# Editing an antibody Fv against a Paenibacillus NIPSNAP protein

The target is a NIPSNAP domain-containing protein from Paenibacillus: MCKVFVEYTIDQENRLTYLYYMQKIIKQTGLELFEGTDQPGLFIEIWSDVNYTDYESMKIERLNPIKGSVWESFEDMILGGLSKLHIWHFSNPHTE

The starting Fv, with its heavy chain (HC) and light chain (LC) each numbered sequentially: VH: EVQLVESGGGLVQPGGSLRLSCAASGFDIFFYYMHWVRQAPGKGLEWVGWIFAFDDSTDYADSVKGRFTISADTSKNTAYLQMNSLRAEDTAVYYCARIYDGYGYWGQGTLVTVSS VL: DIQMTQSPSSLSASVGDRVTITCRASQDIGDELAWYQQKPGKAPKLLIYSASNLKSGVPSRFSGSGSGTDFTLTISSLQPEDFATYYCQQLKSTPFTFGQGTKVEIK

Nothing here is measured in an experiment; the structures and binding effects are all computed predictions.

## CDR-H1 and its neighbours

Q: What happens with HC Tyr33 to His and HC Gly102 to Ser?

A: Predicted affinity rises, and this design becomes the parent, the base for further edits. HC Tyr33 rests against target Gly68, whereas histidine hydrogen-bonds to its backbone. Glycine offers no side chain to grip, so this bond plausibly helps. HC 102 makes no lasting contact in either form, but may share the credit.

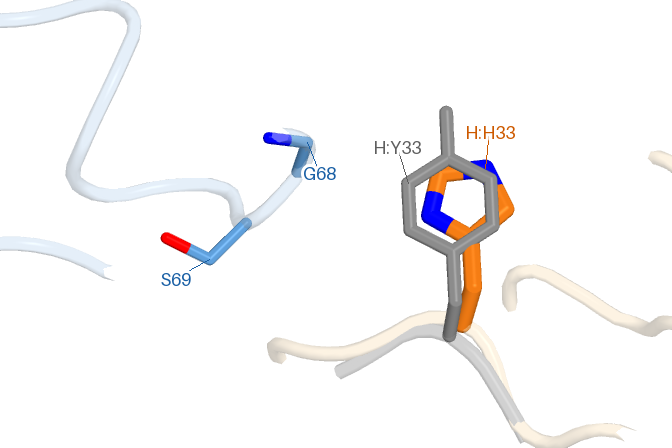
HC Tyr33 to His beside target Gly68 and Ser69, with the old side chain gray, the new one orange and target residues blue. In every panel, a dashed line is a polar contact in that particular model; the text counts only contacts that most of the models share.

Q: How do HC Tyr32 to Phe, HC Arg98 to Tyr and HC Tyr100 to Leu fare?

A: The set is predicted to be harmful. HC Phe32 still lies against target Glu61, Ile66 and Ser69, but lacks the hydroxyl that bonds to Glu61, a likely cost. HC 100 shifts from target Lys67 to Ile66, which HC 98 still only grazes.

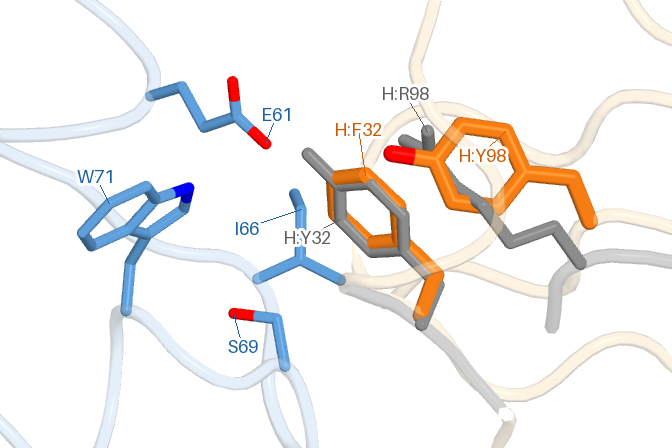
HC Tyr32 to Phe and HC Arg98 to Tyr near target Glu61, Ile66 and Ser69.

Q: What about HC Tyr32 to Val with HC His33 to Tyr?

A: Predicted affinity falls. The short valine loses the bond to target Glu61 and hardly reaches Ile66 and Ser69, while HC Tyr33 gives up the bond to target Gly68. Either loss could matter.

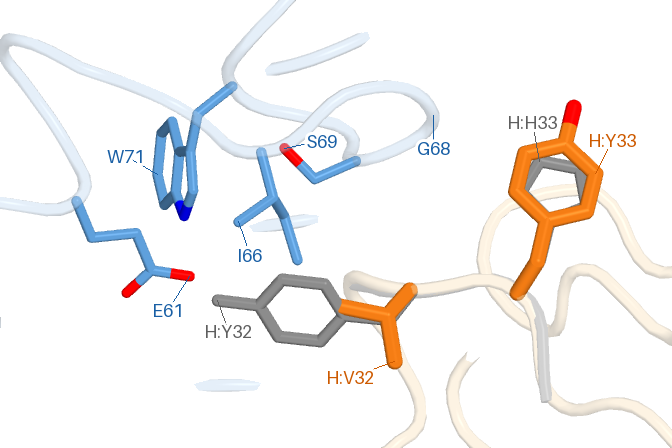
HC Tyr32 to Val and HC His33 to Tyr near target Glu61, Ile66 and Gly68.

Q: What comes of HC Phe31 to Tyr and HC His33 to Asn?

A: This pair is predicted to be damaging. Asparagine preserves the bond to target Gly68. HC Tyr31 keeps its contacts with target Ile25, Val70 and Trp71 but loses Thr29, so the added hydroxyl may sit poorly in this largely nonpolar patch.

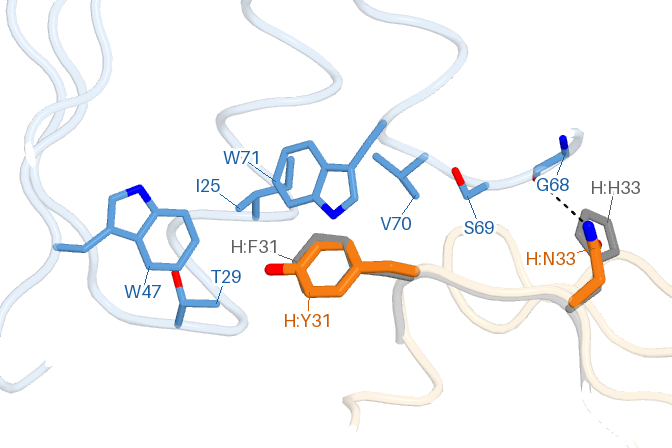
HC Phe31 to Tyr and HC His33 to Asn with target Ile25, Thr29, Gly68, Val70 and Trp71.

Q: And HC Asp28 to His, HC Tyr32 to Phe and HC Phe52 to His?

A: Predicted affinity falls steeply, and the complex cannot be modelled reliably. In the parent, HC Asp28 and HC Tyr32 bond to target Gln28 and Glu61 respectively, and HC Phe52 covers target Val70. All three contacts may suffer, but the new arrangement is unknown.

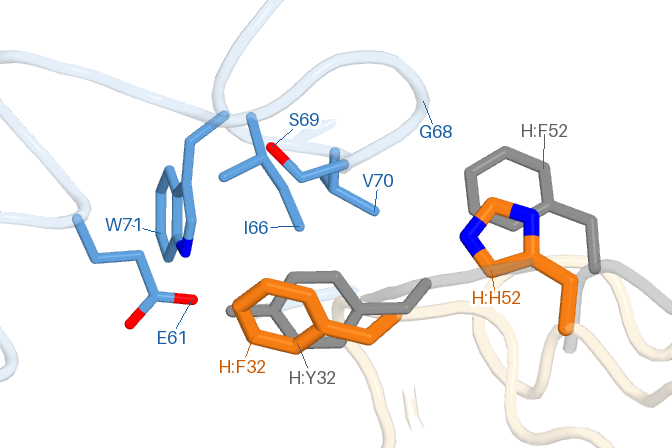
HC Tyr32 to Phe and HC Phe52 to His near target Glu61, Ile66 and Val70.

## CDR-H3 and target Ile66

Q: What follows from HC Arg98 to Met, HC Ile99 to Leu and LC Thr94 to Ser?

A: The trio is predicted to be advantageous and joins the parent. HC 98 only brushes target Ile66 before and after, the other two positions make no stable contact, and HC Asp101 loses its packing against that isoleucine. The contacts do not explain the gain.

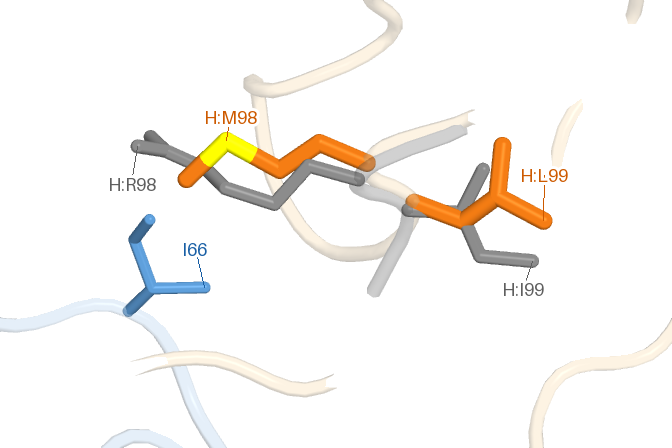
HC Arg98 to Met and HC Ile99 to Leu near target Ile66.

Q: How does this parent respond to HC Tyr32 to Pro and HC Tyr100 to Ser?

A: The edits are predicted to be very harmful. Proline loses target Glu61 and Ile66 and scarcely meets Ser69; its ring may also distort the loop. HC Ser100 keeps target Ile66 but no longer reaches Lys67.

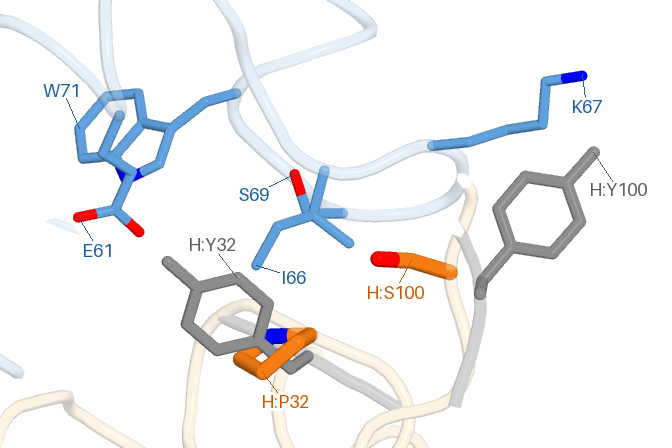
HC Tyr32 to Pro and HC Tyr100 to Ser with target Glu61, Ile66, Lys67 and Ser69.

## The target helix from Tyr21 to Thr29

Q: What is the effect of HC Asp28 to Glu, HC Phe30 to Met and HC Phe52 to Trp?

A: Predicted affinity falls a long way. Yet HC Glu28 still bonds to target Gln28, HC Met30 still covers target Lys24, Ile25 and Gln28, and HC Trp52 still meets target Val70. HC Thr74 even adds a backbone bond to target Gln28. These contacts leave the drop unexplained.

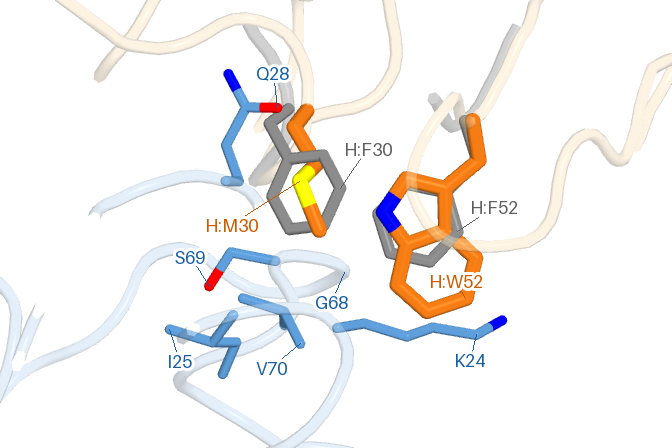
HC Phe30 to Met and HC Phe52 to Trp with target Lys24, Ile25, Gln28 and Val70.

Q: Where do HC Asp28 to Asn and HC Phe54 to Ile lead?

A: Together they are predicted to be strongly damaging. HC Asn28 lets go of target Gln28, HC 54 loses a backbone hydrogen bond to target Lys24, and HC Phe31 slips off target Thr29. New contacts, including a bond from HC Asp55 to target Tyr21, apparently fail to compensate.

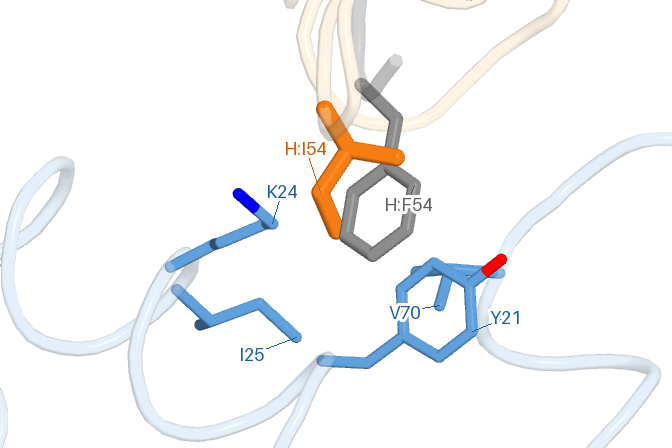
HC Phe54 to Ile among target Tyr21, Lys24, Ile25 and Val70.

## Across the target's loop and helices

Q: What do HC Met34 to Ile and HC Tyr103 to Thr do?

A: They are predicted to be helpful, and both pass into the parent. Threonine leans on target Ile66 as tyrosine does, suggesting that a large ring is unnecessary there. HC 34 has no lasting target contact either way, so the source of the gain is unclear.

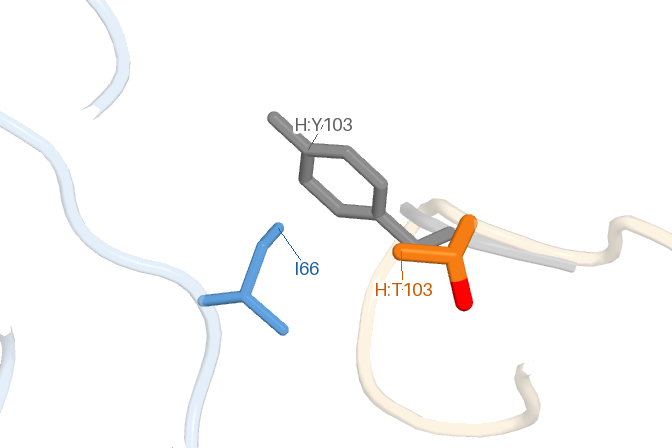
HC Tyr103 to Thr beside target Ile66.

Q: How about HC Phe31 to Gln, HC Tyr32 to Trp and HC Phe54 to Tyr?

A: Predicted affinity falls sharply, with no trustworthy placement of the Fv. In the parent, HC Phe31 nestles among target Ile25, Thr29, Val70 and Trp71. Polar glutamine probably suits that patch poorly, though either enlarged ring could also be responsible.

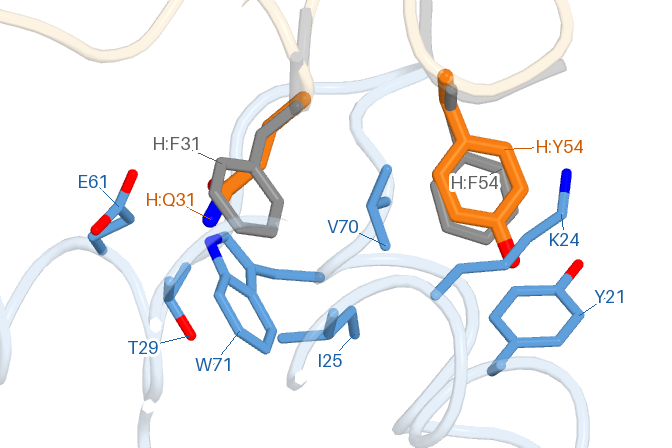
HC Phe31 to Gln and HC Phe54 to Tyr, overlaid on the parent's pose, with target Tyr21, Ile25, Val70 and Trp71.

Q: What results from HC Asp101 to Glu and LC Glu32 to Ile?

A: This design is predicted to be harmful to binding. Uncharged isoleucine removes the LC salt bridge to target Lys67. HC Glu101 forms its own, but loses the aspartate's bond to that lysine's backbone, and HC His33 parts from target Gly68. Moving the charge partner seems an unequal trade.

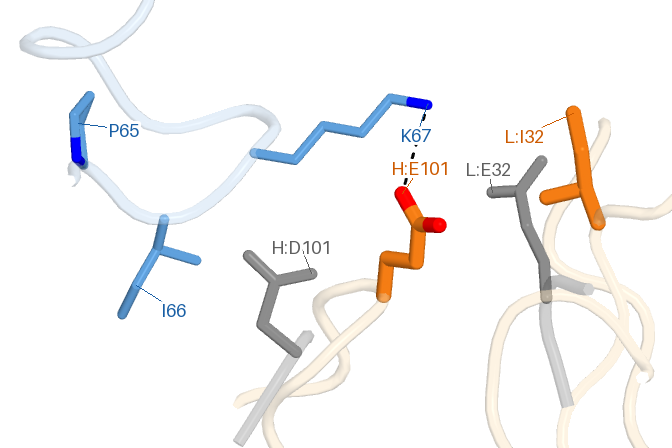
HC Asp101 to Glu and LC Glu32 to Ile near target Pro65, Ile66 and Lys67.

Q: What if the edits are HC Phe30 to Leu, HC Phe54 to Trp and HC Thr103 to Ser?

A: The combination is predicted to be severely damaging, and its binding geometry is uncertain. Both parent phenylalanines lie against the target helix around Lys24, so shrinking one and enlarging the other may spoil the fit. Serine also lacks a methyl group that could help HC Thr103 meet target Ile66.

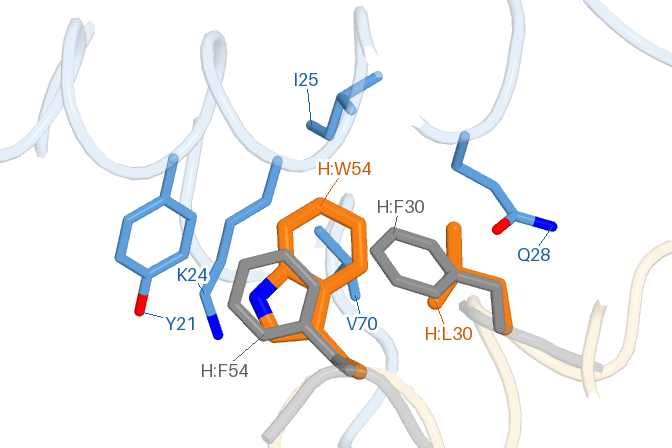
HC Phe30 to Leu and HC Phe54 to Trp, overlaid on the parent's pose, with target Tyr21, Lys24, Ile25 and Gln28.

Q: How do HC Tyr32 to Phe, HC Phe54 to Leu and HC Asp55 to Pro turn out?

A: Predicted affinity falls heavily, and no dependable complex emerges. Removing the hydroxyl that bonds to target Glu61 and the ring that covers target Tyr21 could both contribute. HC Asp55 only skims target Lys24, but proline there might reshape CDR-H2.

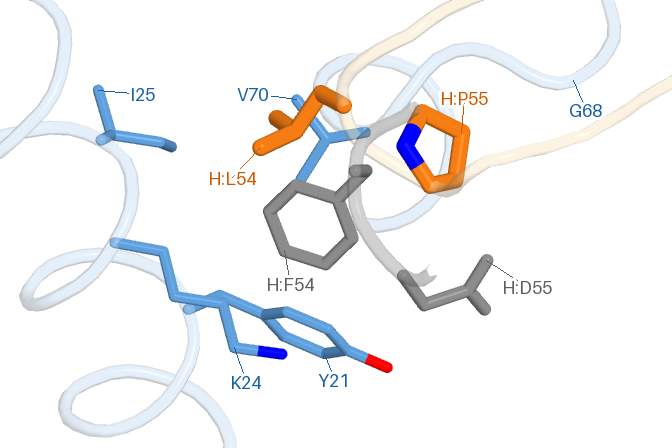
HC Phe54 to Leu and HC Asp55 to Pro near target Tyr21, Lys24 and Val70.

## Polar contacts at target Lys67, Gln28 and Gly68

Q: What happens with HC Asp101 to Arg and LC Phe96 to Leu?

A: The pair is predicted to be highly harmful. HC 101 trades its bond to the backbone of target Lys67 for one to that of Pro65, and loses Ile66. A positive charge beside the lysine is plausibly unfavorable. LC 96 has no persistent target contact, though it could act indirectly.

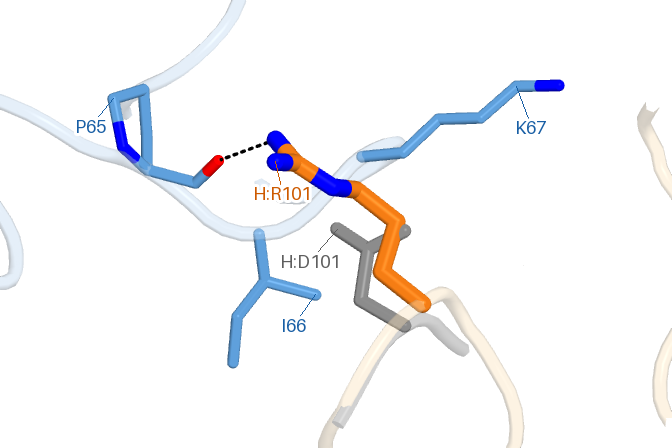
HC Asp101 to Arg beside target Pro65, Ile66 and Lys67.

Q: And HC Asp28 to Thr with LC Leu91 to Asp?

A: Predicted affinity falls far below the parent's. LC 91 goes from grazing target Lys67 to making a backbone hydrogen bond with it, but HC Thr28 loses the bond to target Gln28. That loss may dominate, or the new carboxylate may be costly to shield from water.

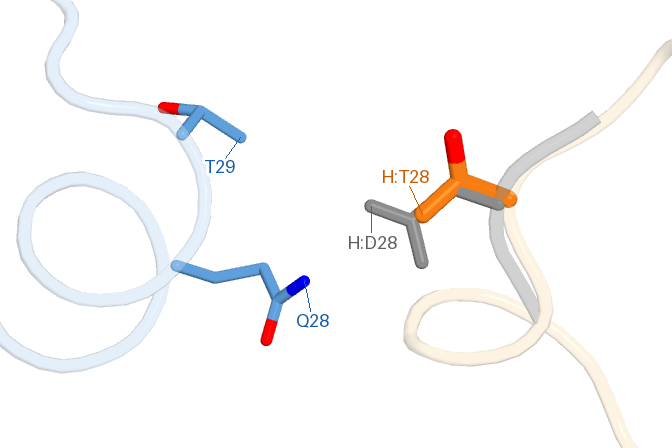
HC Asp28 to Thr near target Gln28 and Thr29.

Q: What comes of HC His33 to Tyr and LC Lys55 to Gly?

A: These edits are predicted to be damaging. Tyrosine touches target Gly68 without bonding to it, HC Asp101 loses target Lys67, and HC Thr103 loses target Ile66. LC 55 has no stable contact in either form, making the tyrosine the likelier, though unproven, cause.

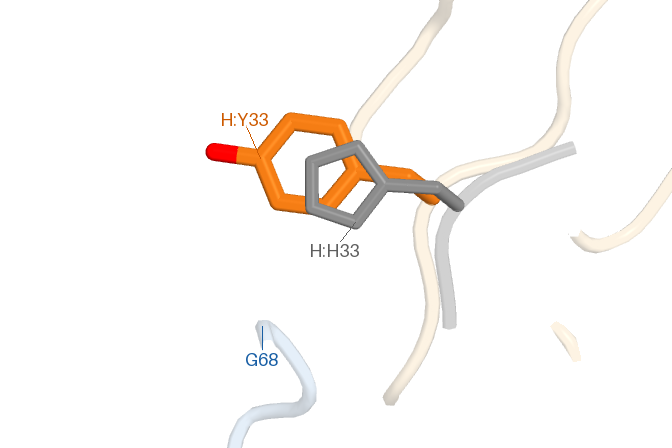
HC His33 to Tyr beside target Gly68.

## The whole interface

The best design carries HC His33, Ile34, Met98, Leu99, Ser102 and Thr103, plus LC Ser94. Its interface is confidently modelled, and its predicted binding is far better than at the start.

Its sequence: VH: EVQLVESGGGLVQPGGSLRLSCAASGFDIFFYHIHWVRQAPGKGLEWVGWIFAFDDSTDYADSVKGRFTISADTSKNTAYLQMNSLRAEDTAVYYCAMLYDSTGYWGQGTLVTVSS VL: DIQMTQSPSSLSASVGDRVTITCRASQDIGDELAWYQQKPGKAPKLLIYSASNLKSGVPSRFSGSGSGTDFTLTISSLQPEDFATYYCQQLKSSPFTFGQGTKVEIK

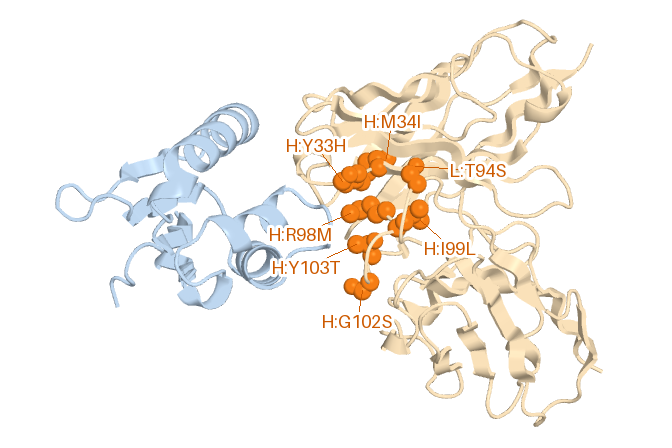
The final complex, with the target pale blue, the binder pale orange and side chains that differ from the start as orange spheres.

Every design combines edits, so preferences at single positions are inferences. Against the target helix from Tyr21 to Thr29 and nearby Val70 and Trp71, the predictions favor phenylalanines at HC 30, 31, 52 and 54, with HC Asp28 and HC Thr74 bonding to target Gln28.

Around the target loop, they favor well-placed polar groups: HC Tyr32 for target Glu61, HC His33 for the backbone of target Gly68, and acidic HC Asp101 and LC Glu32 for target Lys67. A compact threonine at HC 103 appears sufficient against target Ile66.

The predictions disfavor designs that resize the four phenylalanines or make them polar, replace HC Asp28 or HC Tyr32, or put positive charge beside target Lys67. Even conservative edits that keep the same partners can lower predicted affinity.